# Varying a nanobody against an alpha-glucosidase C-terminal domain-containing protein

The starting design was a 122-residue nanobody modelled against an alpha-glucosidase C-terminal domain-containing protein from Membranihabitans marinus. All structures and outcomes here came from prediction, not measurement.

Target sequence: MQSGSVEVLHVNPDKNLFFFRRFAEEDPGEILVLLNFSNSEQAFEFELARAGRYHAVLTDEDWDLEEGSYSSTIPGSTARVLKRIGE

Starting nanobody: QVQLVESGGGVVQAGGSLRLSCAASGSDFEILLMAWYRQAPGNVRRLVAAIFPADGLTNYEDSVRGRFTISRDNAENTVSLQMNSLKPEDTAIYYCNVISLDRRTGKVDESWGQGTQVTVSS

A model of the two together, with the target as the first chain:
């Protein structure tokens, strides 16, 4: 592998969801990727370990997120990408 | 900033095969995710398959699992989609999608190809 560390946070085969985190020592922050390979909107939960400002790459929005548990939904056949950009 | 060039589409009979390719080019970037989407007439663009270059992990939507194989060429930032046992419902415009990290700015960007038509006749 040529481009940093990947940690799989959640794989739910019943919902066909992949959720992973990517980081490297050279990068300023982490990247969270969620992929829904199913045809249906799916609910998901995850633990956010680092509070901060996150950029939602695919929607070009910024979010201020706290540490803790999150519940949300993702449309079928789509992806969401968040890049941590600050505190 | 990343440019994507797709190739390999065409017309094929049901049961046939096609191989799509997508080459990513640009300066000083890192590919975080390579994926194929497809858009059938009258429908939204839908995720089909993805590969994570860092560890080679792949996954597929259920209707193509076992028939389609996504793969990556190590030296060329190229992703391919081998499509076997094609069915009429696979008819769509197929789009290459790349999530990349710009090493100069630290920004994460999404890039799309222009799309390549796949038509499966019965």
């Amino acid at each position: 592998m040529q481009s940093g560390s990947v940690e799989v946070l959640h794989v739910n085969p019943d919902k066909n969801l992949f959720f992973f985190r990517r980081f490297a020592e050279e990068d300023p922050g982490e990247i969270l990727v969620l992929l829904n390979f199913s045809n249906s909107e799916q609910a998901f939960e995850f633990e956010l370990a680092r509070a901060g400002r996150y950029h939602a790459v695919l929607t070009d929005e910024d979010w201020d997120l706290e540490e803790g548990s999150y519940s949300s939904t993702i449309p079928g056949s789509t992806a969401r990408v968040l890049k941590r950009i600050g505190e | 900033q990343v440019q994507l060039v797709e190739s390999g589409g065409g017309v094929v009979q049901a049961g046939g095969s096609l191989r799509l390719s997508c080459a990513a080019s640009g300066s000083d970037f890192e590919i975080l995710l390579m994926a194929w989407y497809r858009q059938a007439p009258g429908n939204v663009r839908r995720l089909v398959a993805a590969i994570f270059p860092a560890d080679g992990l792949t996954n597929y939507e259920d209707s193509v699992r076992g028939r389609f194989t996504i793969s990556r060429d190590n030296a060329e930032n190229t992703v391919s989609l081998q499509m076997n046992s094609l069915k009429p419902e696979d008819t769509a415009i197929y789009y290459c999608n790349v999530i990349s990290l710009d090493r100069r700015t630290g920004k994460v960007d999404e890039s799309w190809g222009q799309g390549t038509q796949v038509t499966v006749s019965s």

Numbering runs sequentially along each chain, with no antibody scheme. Target residues are labelled as such, and all others belong to the binder.

The nanobody lay across the target's strands. CDR2 covered a hydrophobic patch of target Phe18, Phe20, Leu35 and Phe37, while CDR1 reached target Arg22, Ile31 and Leu35. CDR3 met target Val57, Leu58, Val81 and Lys83. The framework added hydrogen bonds to target Asn16 and Ser77.

## Leu33 to Ile, Asp55 to Asn, Gly106 to Asp

Leu33 (CDR1) rested on target Leu35, Asp55 (CDR2) had no lasting contact, and the Gly106 (CDR3) backbone hydrogen-bonded to target Lys83. With these changes, predicted binding was enhanced, and all three were kept. Ile33 met target Val33 and Asn55 reached target Val6. Asp106 formed a salt bridge with target Lys83, despite the like charge of target Asp27 nearby. The individual contributions could not be separated.

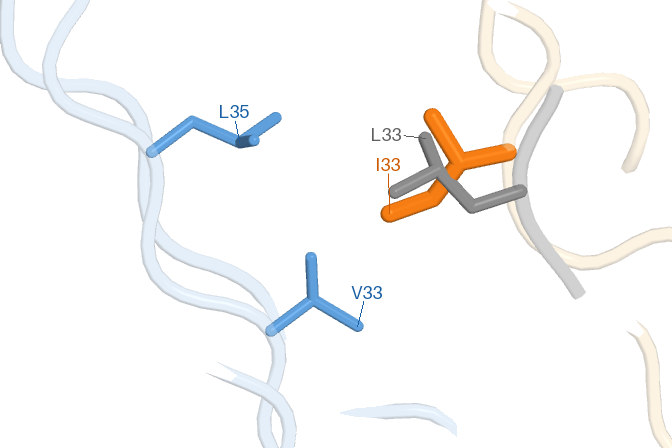
Leu33 to Ile near target Val33 and Leu35, with the old side chain gray, the new one orange and target residues blue. Here and below, any dashes link polar atoms that lie close in one sampled model; the text counts only contacts that most of the models share.

## Ala50 to Trp

Ala50 (CDR2) sat against target Phe37. Predicted affinity fell sharply relative to the best design so far. No reliable binding orientation emerged, probably because a space suited to a methyl group could not hold an indole ring.

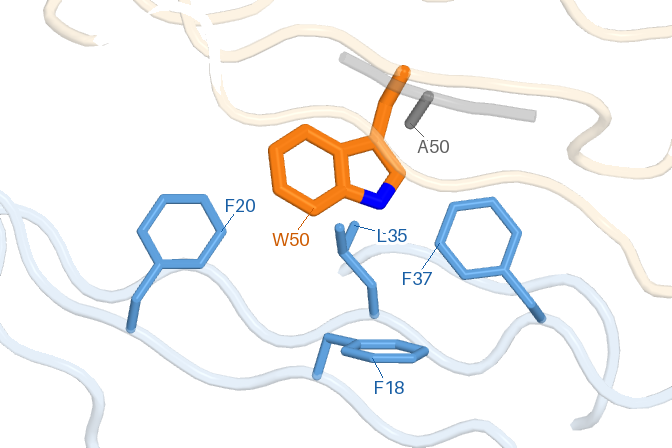
Ala50 to Trp with target Phe18, Phe20, Leu35 and Phe37.

## Glu30 to Asp, Ile33 to Phe, Leu57 to Trp

Glu30 (CDR1) paired with target Arg22 and touched target Ser3. Ile33 contacted target Val33, and Leu57 (CDR2) had no persistent partner. The computed effect was strongly unfavorable. Trp57 covered the hydrophobic patch and Phe33 met target Val33 and Leu35, but the shorter Asp30 lost the salt bridge. That loss, or crowding by two large rings, may have outweighed the added packing.

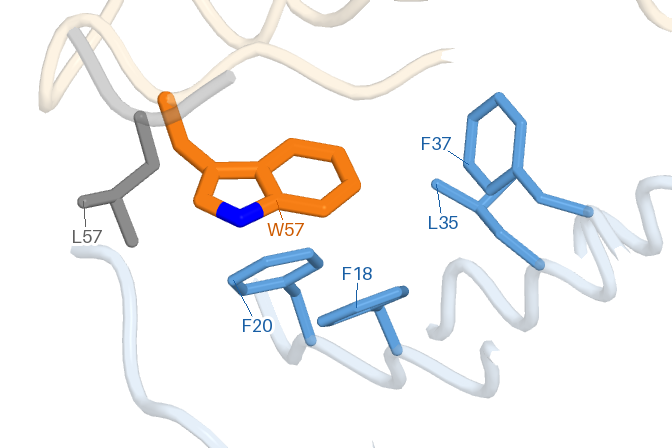
Leu57 to Trp with target Phe18, Phe20, Leu35 and Phe37.

## Ala50 to Asp, Phe52 to Asp, Val108 to Ile

Ala50 touched target Phe37, Phe52 (CDR2) lay on target Phe20 and Leu35, and Val108 (CDR3) met target Val57 and Lys83. This variant was predicted to bind far more weakly and could not be placed with confidence. Burying two carboxylates on a hydrophobic surface was the likeliest cost, though Ile108 was not assessed alone.

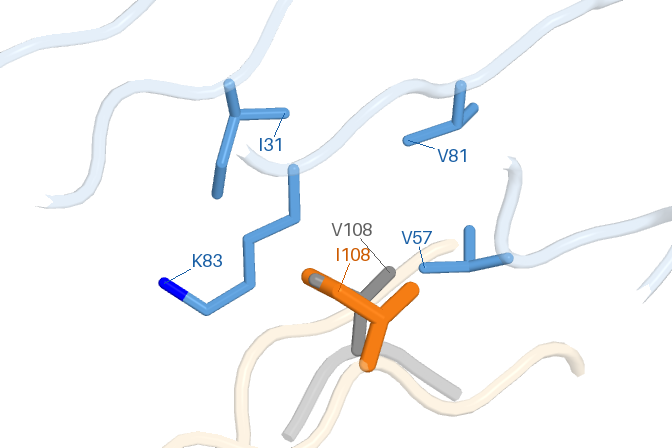
Val108 to Ile, laid onto the earlier design's pose, with target Ile31, Val57, Val81 and Lys83.

## Ile33 to Met, Glu110 to Phe

Ile33 contacted target Val33, and Glu110 (CDR3) leaned on target Leu58. With both replaced, modelled binding was greatly reduced. Met33 shifted to target Leu35, Phe110 stayed on target Leu58, and Glu61 reached target Phe37. These contacts did not explain the drop.

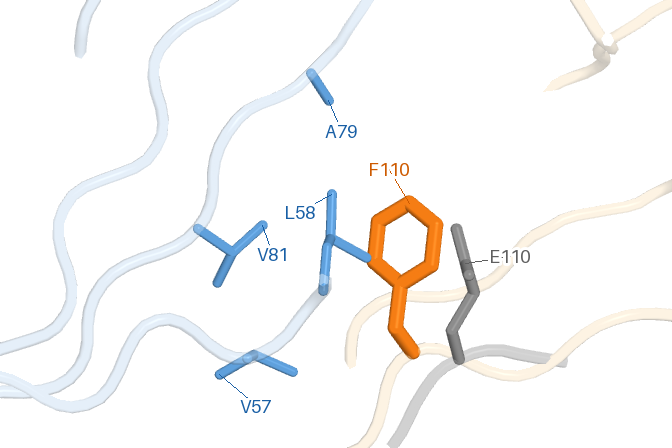
Glu110 to Phe with target Val57, Leu58, Ala79 and Val81.

## Asn55 to Gly, Ile99 to Gly

Asn55 touched target Val6, and Ile99 (CDR3) rested on target Val81. Expected affinity decreased steeply, and the complex had no dependable pose. Glycine removed both side chains and may also have loosened the two loops.

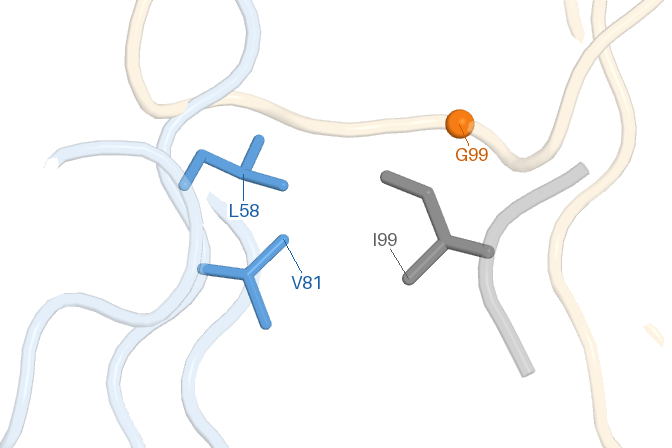
Ile99 to Gly, laid onto the earlier design's pose, with target Leu58 and Val81.

## Leu32 to Gly

Leu32 (CDR1) lay against target Arg22 and Ile31. The prediction for this single change was very unfavorable, with no trustworthy placement. Leucine probably supplied needed hydrophobic contact beside the Glu30 salt bridge, and may have steadied CDR1.

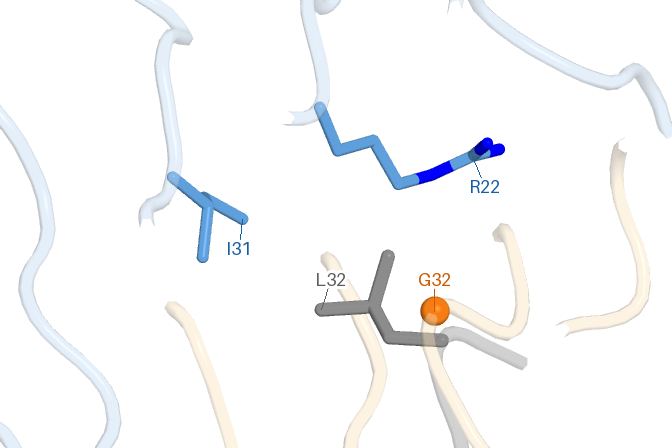
Leu32 to Gly with target Arg22 and Ile31.

## Ile33 to Pro

Ile33 sat on target Val33. The proline variant was computed to bind much more weakly than the best design so far. Pro33 touched target Phe20 and Leu35 instead, and the distant bridge from Asp106 to target Lys83 disappeared. Proline's constrained backbone may have altered how the whole nanobody sat.

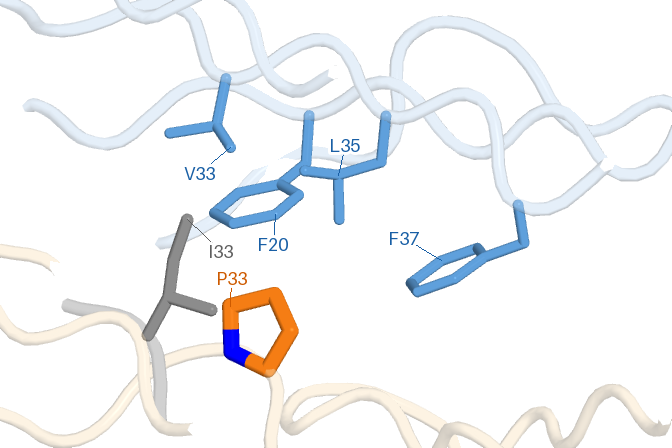
Ile33 to Pro with target Phe20, Val33, Leu35 and Phe37.

## Glu30 to Trp, Ala50 to Met

Glu30 contacted target Ser3 and Arg22, while Ala50 faced target Phe37. With these changes, predicted binding was heavily reduced and the pose became uncertain. Trp30 could not form a salt bridge, and Met50 again put bulk in an apparently tight space. Either might have been enough.

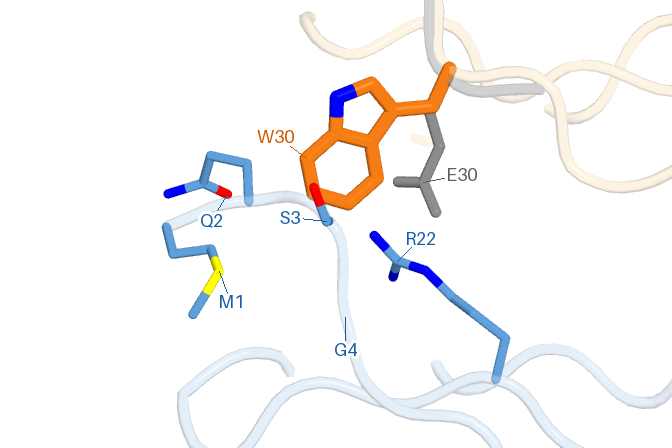
Glu30 to Trp, laid onto the earlier design's pose, with target Met1, Gln2, Ser3, Gly4 and Arg22.

## Leu57 to Phe

Leu57 made no consistent contact in the best design so far. Predicted affinity increased, and the change was carried forward. Phe57 settled against target Phe18, Phe20 and Phe37, and Phe52 gained target Val33. A flat, nonpolar ring likely filled this aromatic patch better than leucine had.

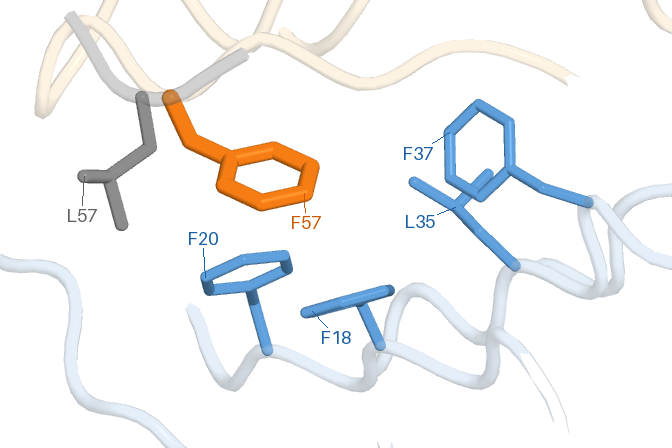
Leu57 to Phe with target Phe18, Phe20, Leu35 and Phe37.

## Asp106 to Glu

Asp106 bridged to target Lys83, close to target Asp27. The computed effect was roughly neutral, so Asp106 stayed. Glu106 lost the bridge and remained near the target's acid, suggesting that this ion pair contributed little overall.

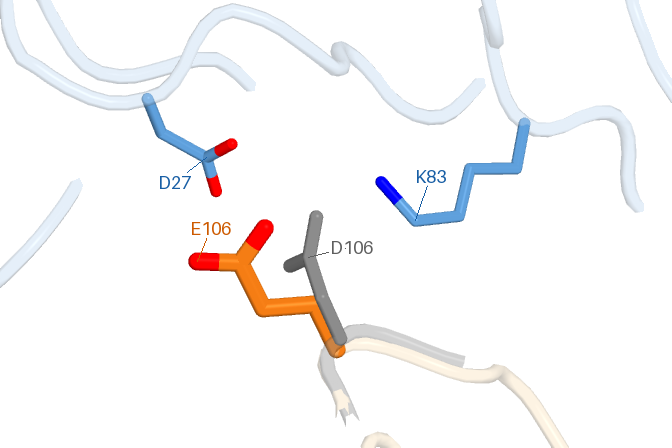
Asp106 to Glu with target Asp27 and Lys83.

## Ile33 to Leu, Glu110 to Ala

Ile33 now lay on target Leu35, and Glu110 on target Leu58. This variant was predicted to bind more strongly and became the best design so far. The restored Leu33 met target Val33. Ala110 only grazed target Val57 and Leu58, while Ile99 gained contact with that leucine. Removing a charged side chain may have let the hydrophobic surfaces close up, although neither change was isolated.

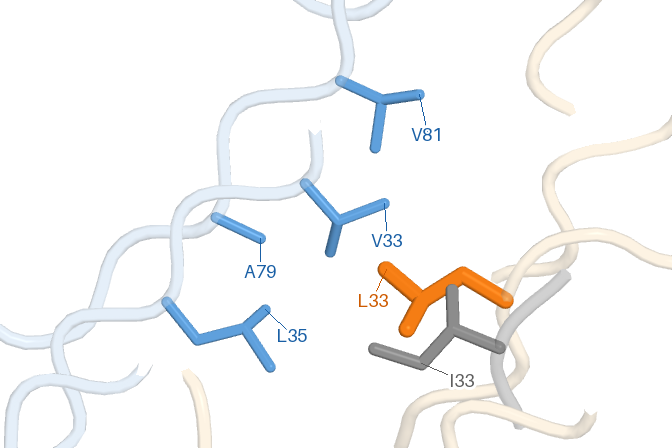
Ile33 to Leu with target Val33, Leu35, Ala79 and Val81.

## Phe57 to Asp, Asn59 to Asp

Phe57 spanned all four residues of the hydrophobic patch. Asn59 (CDR2) hydrogen-bonded to target Asn16 and touched target Phe18 and Phe37. With both acids in place, modelled binding was sharply reduced. Asp57 found no stable partner, Asp59 kept only target Phe37, and Phe52 shifted. The nonpolar patch probably offered these charges nothing in return for displaced water.

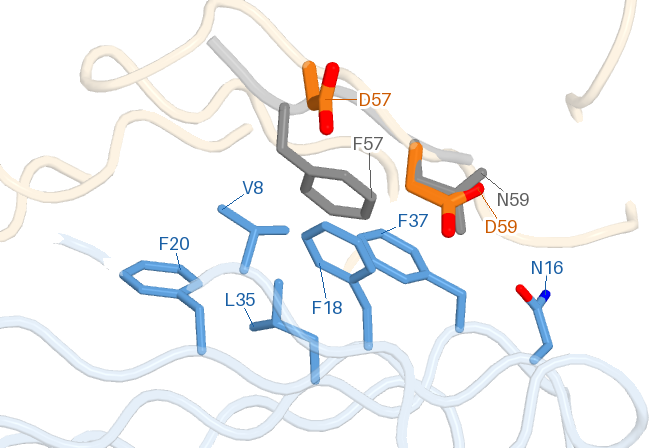
Phe57 to Asp and Asn59 to Asp with target Val8, Asn16, Phe18, Phe20, Leu35 and Phe37.

## Glu30 to Asp, Asn59 to Ile, Asp109 to Phe

Glu30 touched target Met1 and paired with target Arg22. Asn59 bonded to target Asn16 beside the aromatic patch, and Asp109 (CDR3) brushed target Val57. Expected affinity dropped a long way. Asp30 traded its salt bridge for a hydrogen bond to target Ser3, Ile59 gained target Phe20 but lost its hydrogen bond, and Phe109 stayed peripheral. The added hydrophobicity apparently failed to compensate for the lost polar pairings.

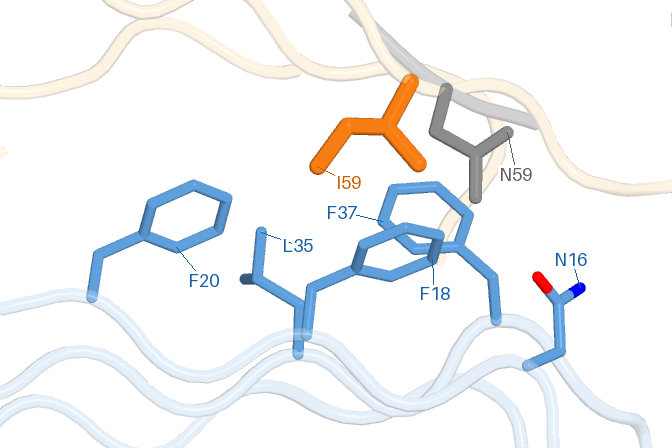
Asn59 to Ile with target Asn16, Phe18, Phe20, Leu35 and Phe37.

## Phe52 to Leu, Phe57 to Tyr, Ala110 to Glu

Phe52 contacted target Val6, Phe20 and Val33, Phe57 covered the patch, and Ala110 skimmed target Val57 and Leu58. The predicted effect was unfavorable. Leu52 met target Phe18 and Phe20, while Tyr57 retained only target Phe18, perhaps because its hydroxyl resisted burial. Glu110 returned to target Leu58 and Ile99 lost that contact, consistent with the two competing for it.

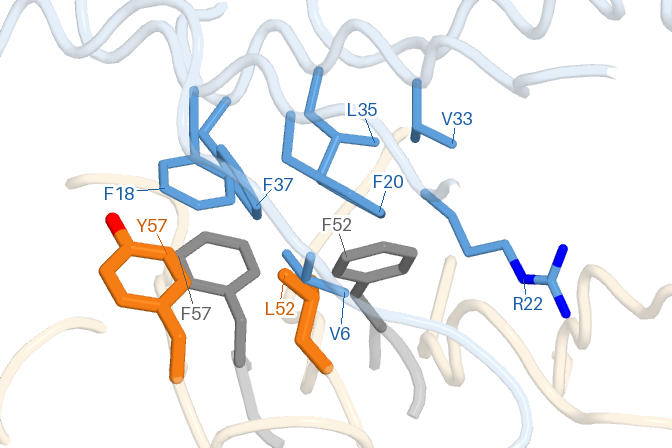
Phe52 to Leu and Phe57 to Tyr with target Val6, Phe18, Phe20, Arg22, Val33, Leu35 and Phe37.

## Glu30 to Ile, Ile99 to Gly, Ala110 to Gly

Glu30 held target Met1 and Arg22, Ile99 lay on target Leu58 and Val81, and Ala110 made only light contact nearby. This variant was computed to bind far more weakly. Ile30 touched just target Gln2, Gly99 lost its partners, and Gly110 grazed target Val57. Asp62 also lost its hydrogen bond to target Asn16. Weakening the CDR1 and CDR3 contacts together probably accounted for the decline.

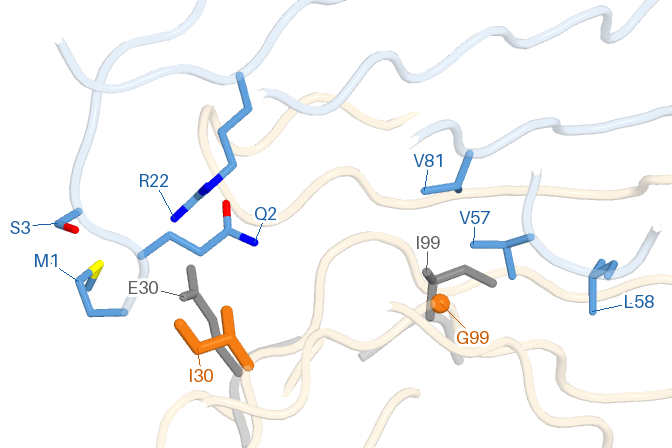
Glu30 to Ile and Ile99 to Gly with target Met1, Gln2, Ser3, Arg22, Val57, Leu58 and Val81.

## Leu32 to Phe, Asn59 to Asp

Leu32 rested on target Ile31, and Asn59 contacted target Asn16, Phe18 and Phe37. With these changes, predicted binding was reduced. Phe32 spread onto target Arg22 and Val33, but Leu33 lost the latter. Asp59 kept its packing, yet neither it nor the Tyr60 backbone bonded to target Asn16, and the Asp106 bridge broke. The larger ring or the new charge may have shifted the interface.

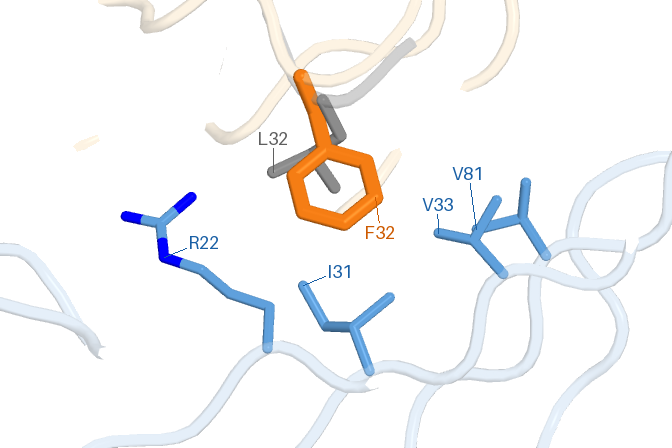
Leu32 to Phe with target Arg22, Ile31, Val33 and Val81.

## The best design overall

The best design carried Asp55 to Asn, Leu57 to Phe, Gly106 to Asp and Glu110 to Ala, with Leu33 back as it began. It was predicted to bind far better than the starting design, through a confidently modelled interface.

Final nanobody: QVQLVESGGGVVQAGGSLRLSCAASGSDFEILLMAWYRQAPGNVRRLVAAIFPANGFTNYEDSVRGRFTISRDNAENTVSLQMNSLKPEDTAIYYCNVISLDRRTDKVDASWGQGTQVTVSS

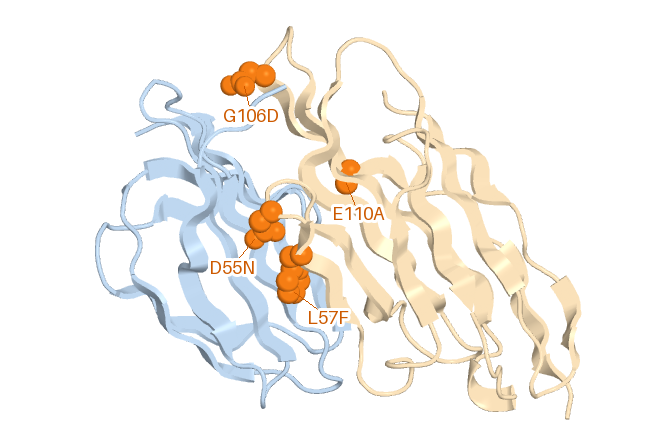
The whole final complex, with the target pale blue, the binder pale orange and side chains that differ from the start as orange spheres.

## What this target wants from a binder

The predictions favored nonpolar coverage of target Phe18, Phe20, Leu35 and Phe37, with phenylalanine at binder positions 52 and 57 and a small alanine at 50. The single change to Phe57 was the clearest gain. They also favored aliphatic side chains around the patch: Leu32 on target Ile31, leucine or isoleucine at 33, and Ile99 on target Leu58 and Val81, with a small neighbor at 110.

At the edges, they favored Glu30 reaching target Arg22 and Asn59 bonding to target Asn16, although these were only changed alongside other positions. Position 106 accepted either acid. The framework contacts with target Asn16 and Ser77 remained in the best design, but those binder residues were never varied.

The predictions argued against bulk at 50, proline at 33, glycine in place of Leu32 or Ile99, and acids facing the aromatic patch. Extra hydrophobic contacts alone were a poor guide, since several variants gained them and still fell in predicted affinity.